How does a small protein hold on to a surface where oily and aromatic side chains lie among charged and polar ones? It has to cover the first kind without stranding the second away from water. That is the problem at this site on thioredoxin from Chloroflexota, where helices sit beside an exposed strand edge.

The target sequence is: MTNANDNAPIAVTDNTFQEEVIDYSADTPVLVDFWAEWCGPCRMVAPILDKLAAEYGGKVRIAKVNVDENPGLAQYFQIMSIPTLMAIKERTIVYNQPGALPEPALRELITKLIELEIPKQEEPDTTNN

The starting binder, a 75-residue minibinder, is: QFLRRLSDGDFREFMRQEKEIQRLMRQYRESGGDEKIRKKLKKKFKKFRKRFSEKQFRGLFKNEEEYQKMMKELQ

Predicted structure:
């Protein structure tokens, strides 16, 4: 049985997002919570995320990004309101919505994220990255 | 149904340019509008806008007022 502390949500910054979210998502889906101290609804989401991180035992990584401390991420992803939830699997954003979710909806999102099969793309990205 | 693939090098380059631009904008303000720094900023803005969207570019500024002020100063 996986220890809850081993899978607790992690704080992610402008400097660690590439490794801890984008690269990590190649093997394990990541749910990102964009938040700030002044945000009341963000505080209601936090304990739900703590609970679900423990419950899902490492099948999803939960990452928390404080937008006041990480303006690069807020700017890059154009985070216009908080909380914003973003789900990434296999280096692909598959969910990106502002607003807090109640626990049943968060559970459903995580379950679907874990089960999601992302289509393989054989042609290169036209942007050449 | 919503899918947006993230290029590995794109975020890193964004952060590199953003940090450099923020540093130069700070130096420009502290210098009272130094002409040498102004010219560097114009070049860095041009480079940034070639690779990243106008929405991302406007995001470098705290608000629309700051954006308009800087664009006017760099004319």

All structures here are models, and computation, not experiment, decides whether a substitution strengthens binding, weakens it or leaves it alone. Each step is compared with the baseline, the best design up to that point.

At the outset, the binder's first few residues run along the target strand around Ile93. Its first helix faces the target's Phe17, Leu73 and Tyr76, and its third helix reaches the target's Tyr76 and Gln78.

## Position 8

What does serine in place of Asp8 do in the binder's loop? The modelled interaction stays about the same. The aspartate only grazes the target's Arg91, and the serine only grazes its Gln18, so there is little to lose or gain. The baseline keeps aspartate.

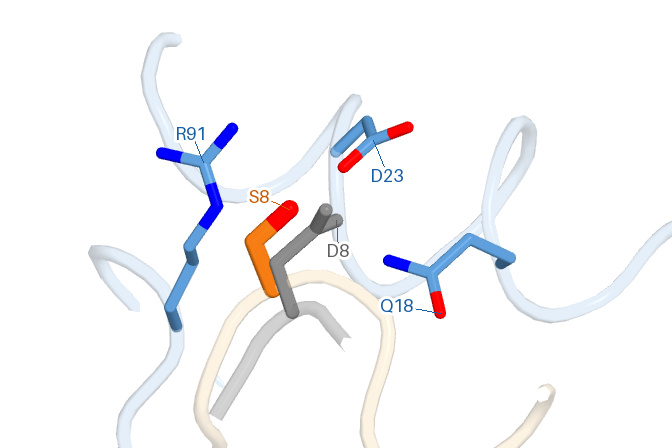
Serine in place of Asp8 near the target's Gln18, Asp23 and Arg91, with the old side chain gray, the new one orange and target residues blue. Dashes in these pictures mark polar contacts in a single prediction; the discussion ignores those that don't recur across predictions.

## Position 6

How does the binder's strand take to arginine in place of Leu6? The variant underperforms in silico and is dropped. Leucine rests against the target's Ile22, Ile88 and Ile93, while its backbone hydrogen-bonds to that of Arg91. With arginine, no reliable bound arrangement emerges. A charged group probably suits this cluster of isoleucines poorly.

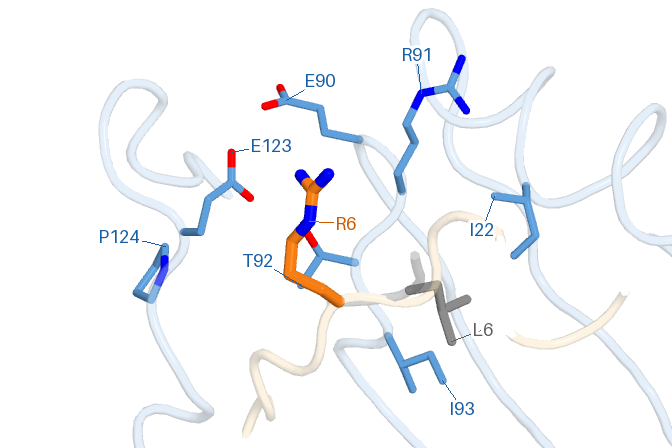
Arginine in place of Leu6, with the target's Ile22, Arg91 and Ile93.

## Positions 3 and 6

What about phenylalanine in place of Leu3, with threonine in place of Leu6? This pair is predicted to bind more weakly and is set aside. Leu3 lies on the target's Thr92 and Val94, and Leu6 on the isoleucines, but the variant cannot be placed with confidence. Either a bulky ring at 3 or a small, polar side chain at 6 could be responsible.

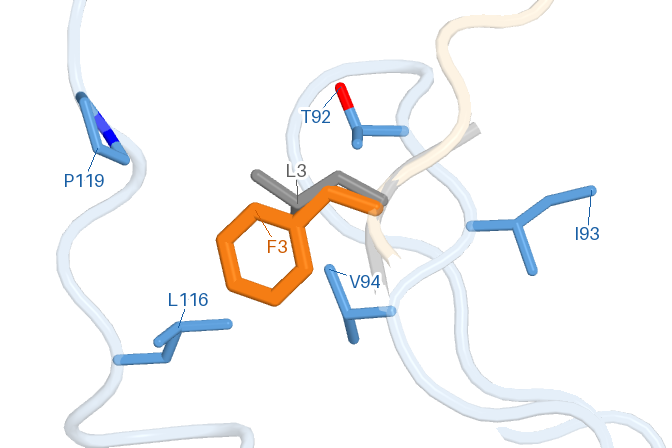
Phenylalanine in place of Leu3, with the target's Thr92, Ile93 and Val94.

## Position 6 again

Does isoleucine in place of Leu6 make a difference? The modelled interaction gets stronger, and this becomes the baseline. Isoleucine keeps the contacts with the target's Ile22 and Ile93 and the backbone bond to Arg91, but trades Ile88 for Phe77. The binder's Asp10 also settles against the target's Tyr76. Branching next to the backbone suits strands, and here it plausibly gives a better hydrophobic fit too.

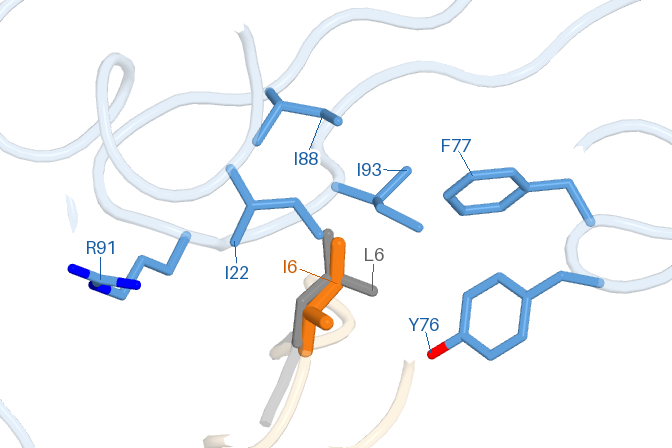
Isoleucine in place of Leu6, with the target's Ile22, Phe77, Ile88 and Ile93.

## Positions 4 and 10

What follows from tryptophan in place of both Arg4 and Asp10? The design is predicted to bind far more weakly and is discarded. In the baseline, Arg4 pairs its backbone with the target's Ile93, and Asp10 hydrogen-bonds to and leans on the target's Tyr76. The variant has no dependable docked structure. Two large rings may crowd the interface, though neither can be blamed individually.

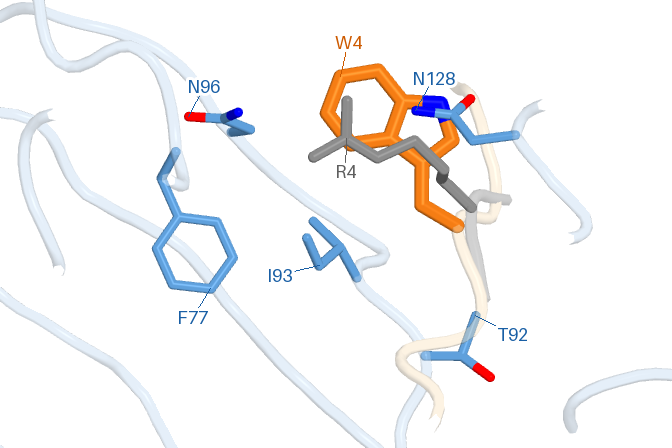
Tryptophan in place of Arg4, with the target's Thr92, Ile93 and Asn96.

## Positions 10 and 12

How does the first helix fare with methionine in place of Asp10 and tyrosine in place of Arg12? It underperforms in silico by a wide margin, so the baseline stands. Asp10 had engaged the target's Tyr76, and Arg12 its Gln18, but the new position of the binder is uncertain. Removing two charged residues from a partly polar surface may be costly, although their shares cannot be separated.

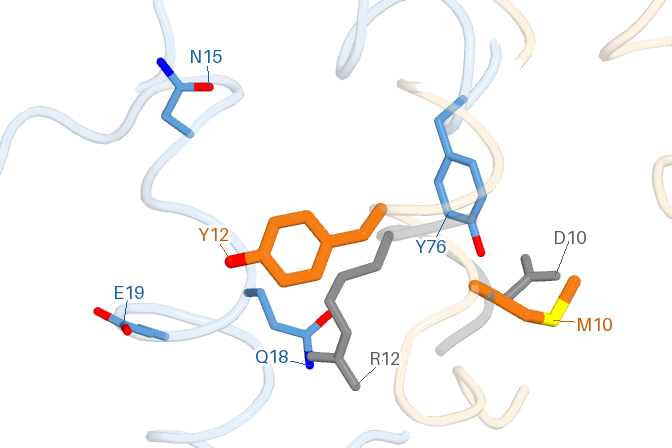
Methionine in place of Asp10 and tyrosine in place of Arg12, with the target's Gln18, Glu19 and Tyr76.

## Positions 8 and 59

What comes of serine in place of Asp8 together with alanine in place of Gly59? The pair outperforms the baseline in silico, and both are carried forward. Where aspartate made no steady contact, Ser8 hydrogen-bonds to the target's Gln18 and Arg91. Ala59, in the third helix, keeps glycine's backbone bond to the target's Gln75 and adds packing against it.

The binder's Phe11 and Met15 also reach the target's Phe77 and Leu73, respectively. Against that, binder residues Asp10 and Gln56 lose their bonds to Tyr76, and Glu18 comes near the target's like-charged Asp14. Serine alone was neutral earlier, which hints at a role for helix-favoring alanine, but alanine is never tested by itself.

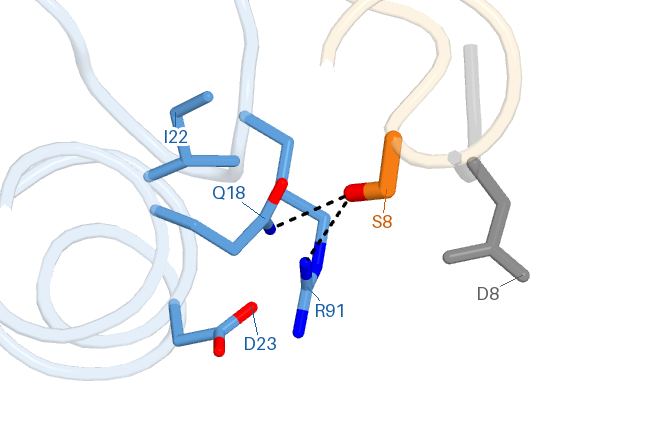
Serine in place of Asp8, with the target's Gln18 and Arg91.

## Positions 2 and 18

What is the effect of proline in place of Phe2 and arginine in place of Glu18? Predicted binding is essentially unchanged, and neither is kept. Arg18, in the first helix, removes the like-charge pairing with the target's Asp14 and hydrogen-bonds to its Gln75. Proline, however, merely brushes the target's Ile93, where phenylalanine covered both Ile93 and Val94. The bonds to Tyr76 return while those of Ser8 disappear, so gains and losses may cancel.

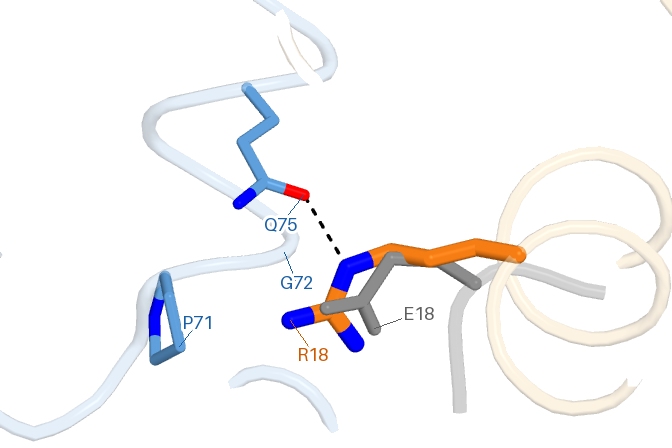
Arginine in place of Glu18, with the target's Pro71, Gly72 and Gln75.

## Positions 18 and 56

And arginine in place of Glu18 with lysine in place of Gln56? This design is predicted to bind more tightly and becomes the baseline. Arg18 again relieves the like-charge pairing and bonds to the target's Gln75, now lying across Pro71 as well as Gly72. Lys56, in the third helix, packs against the target's Tyr76, which glutamine hardly reached.

The binder's Asp10 regains Tyr76, while Ser8 loses its bonds and Phe11 loses the target's Phe77. Better charge matching and added packing are both plausible causes, and the credit belongs to the pair.

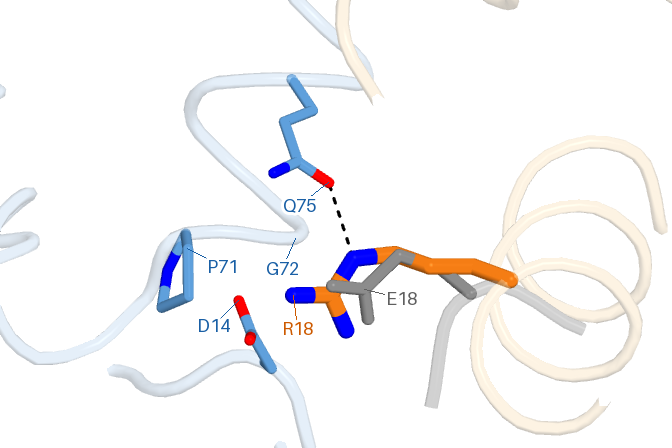
Arginine in place of Glu18, with the target's Asp14, Pro71, Gly72 and Gln75.

## Position 4

What does proline in place of Arg4 do to the strand? The modelled interaction gets weaker, and arginine stays. A backbone bond to the target's Ile93 survives, but side-chain packing on it goes. The binder's Phe2 also slips off Ile93, and Leu3 leaves the target's Val94 and Pro119. Proline's rigid ring probably distorts how this stretch lies against the target.

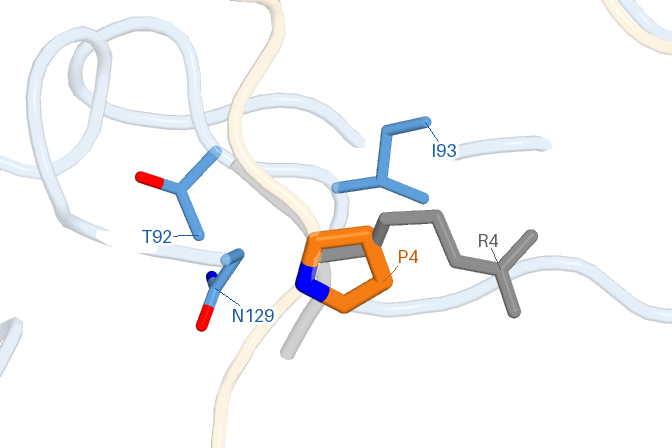
Proline in place of Arg4, with the target's Thr92 and Ile93.

## Position 4 again

What about tyrosine in place of Arg4? It performs about as well as the baseline in silico and is not adopted. Tyrosine reproduces both the backbone bond and the packing with the target's Ile93. This suggests that the position needs strand pairing and some side-chain contact more than a positive charge.

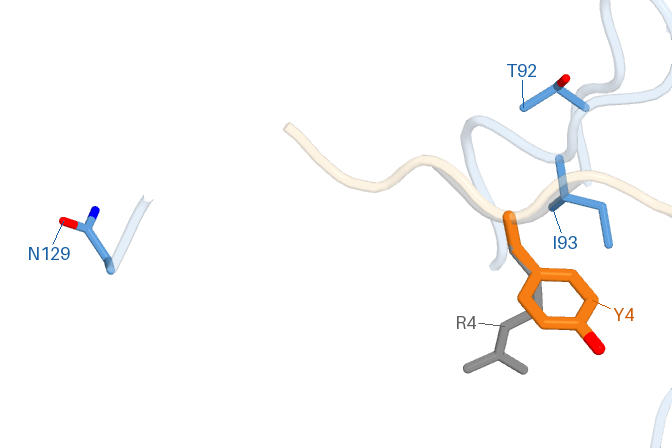
Tyrosine in place of Arg4, with the target's Thr92 and Ile93.

## Positions 14 and 56

How do isoleucine in place of Phe14 and leucine in place of Lys56 fare? The modelled interaction gets much weaker, and both are dropped. Phenylalanine spans the target's Gln75 and Tyr76, whereas isoleucine reaches only Tyr76. Leucine still contacts Tyr76, as lysine did. The binder's Asp10 loses that tyrosine and Arg18 loses the target's Pro71, although Ser8 and Phe11 recover their earlier contacts. Losing the broad ring may matter, but the lysine change could contribute too.

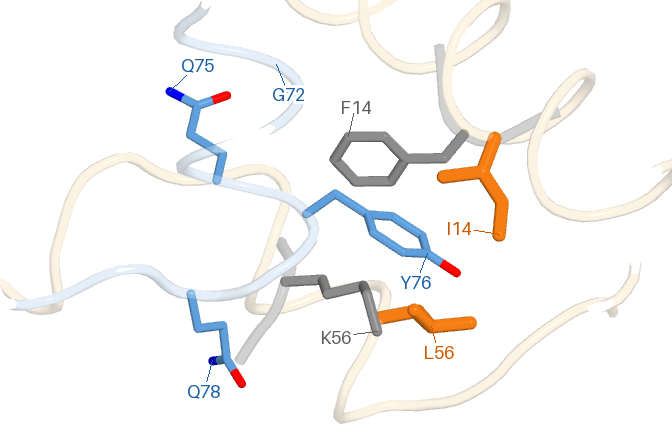
Isoleucine in place of Phe14 and leucine in place of Lys56, with the target's Gln75, Tyr76 and Gln78.

## Position 60

What happens with phenylalanine in place of Leu60, in the third helix? The variant outperforms the baseline in silico and replaces it. Both side chains only skim the target's Gln75, so direct contact does not explain the gain. Nearby, the binder's Lys56 gains hydrogen bonds to Gln75 and the backbone of Tyr76, while Ala59 loses its bond to Gln75 and Arg18 its packing there. The larger ring may reseat the helix.

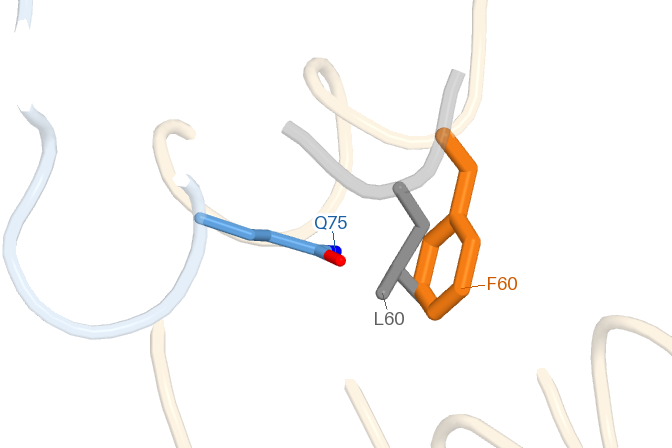
Phenylalanine in place of Leu60, with the target's Gln75.

## Positions 4 and 11

What do valine in place of Arg4 and glutamate in place of Phe11 bring? They are predicted to weaken binding and are left behind. Valine preserves arginine's contacts with the target's Ile93. Phe11, in the first helix, touches the target's Phe17, Gln18, Ile22, Leu73 and Tyr76, but glutamate retains only Ile22 and Tyr76. The binder's Arg12 also loses its salt bridge to the target's Asp23. A charge in this largely nonpolar pocket is the likelier culprit, though it is not tested alone.

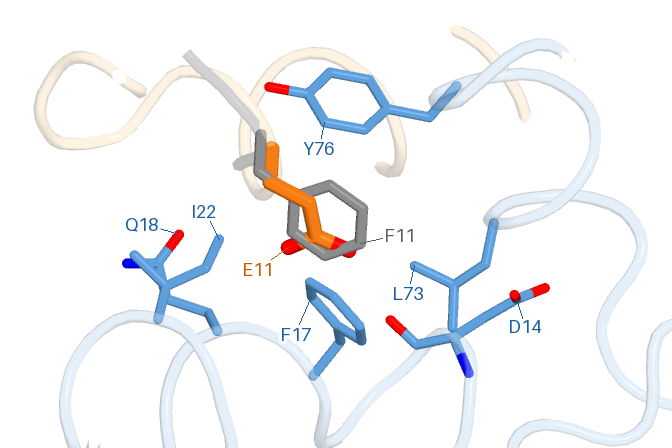
Glutamate in place of Phe11, with the target's Phe17, Ile22, Leu73 and Tyr76.

## Positions 3 and 6 again

How does the binder respond to valine in place of Leu3 and alanine in place of Ile6? It underperforms in silico, so the baseline holds. Valine gives up leucine's firm contact with the target's Thr92 and Val94. Alanine keeps the backbone bond to Arg91 but no longer reaches Ile22, Phe77 or Ile93. The binder's Phe2 and Arg4 lose their packing on Ile93 too. Shorter side chains apparently leave too little hydrophobic surface covered.

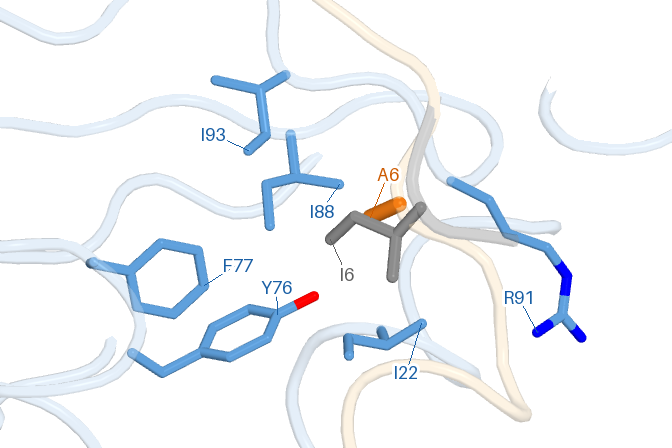
Alanine in place of Ile6, with the target's Ile22, Phe77 and Ile93.

## Positions 1 and 6

What results from leucine in place of Gln1 and glycine in place of Ile6? The modelled interaction weakens, and neither is kept. Position 1 makes only glancing contact either way. Glycine loses isoleucine's packing and the backbone bond to the target's Arg91, while the binder's Phe2, Leu3 and Asp10 each shed a contact. An empty pocket and a more flexible strand are the probable causes.

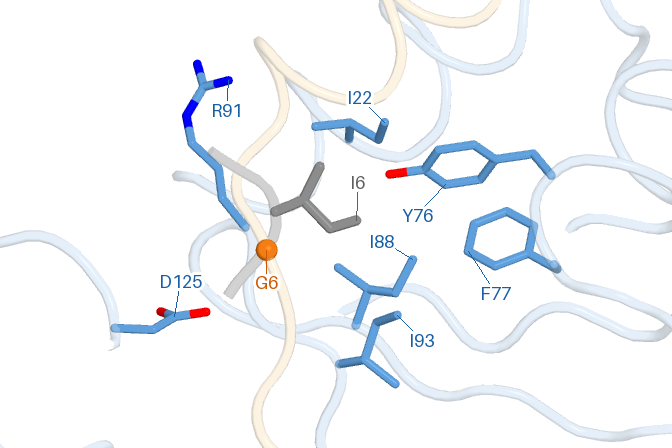
Glycine in place of Ile6, with the target's Ile22, Phe77, Arg91 and Ile93.

## The resulting design

Which design comes out best? It carries Ile6, Ser8, Arg18, Lys56, Ala59 and Phe60. It is predicted to bind far more tightly than the start, with a confidently modelled interface.

Its sequence is: QFLRRISSGDFREFMRQRKEIQRLMRQYRESGGDEKIRKKLKKKFKKFRKRFSEKKFRAFFKNEEEYQKMMKELQ

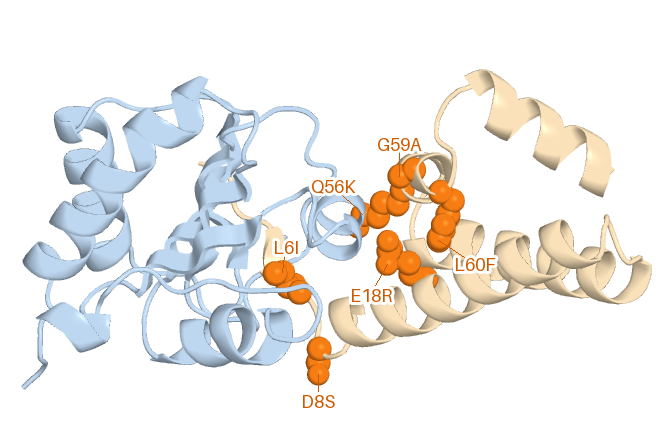
The whole final complex, with the target pale blue, the binder pale orange and side chains that differ from the start as orange spheres.

So what does this target want? Along its strand edge, the predictions favor backbone pairing from binder positions 4 and 6, supported by hydrophobic Phe2 and Leu3. Position 6 does best with isoleucine, which fits against the target's Ile22, Phe77 and Ile93. Position 4 accepts arginine or tyrosine.

On the target's helices, the predictions favor aromatic rings at binder positions 11 and 14, ringed by charged residues: Asp10 at the target's Tyr76, Arg12 at its Asp23, Arg18 at its Gln75, and Lys56 at Gln75 and Tyr76. Much of that evidence comes from paired substitutions, as does the case for Ala59. Phe60 seems to help indirectly.

The predictions argue against proline at 4 and arginine at 6. Less directly, they disfavor small side chains at 6, a charge at 11, a smaller residue at 14, and bulky nonpolar replacements for Asp10.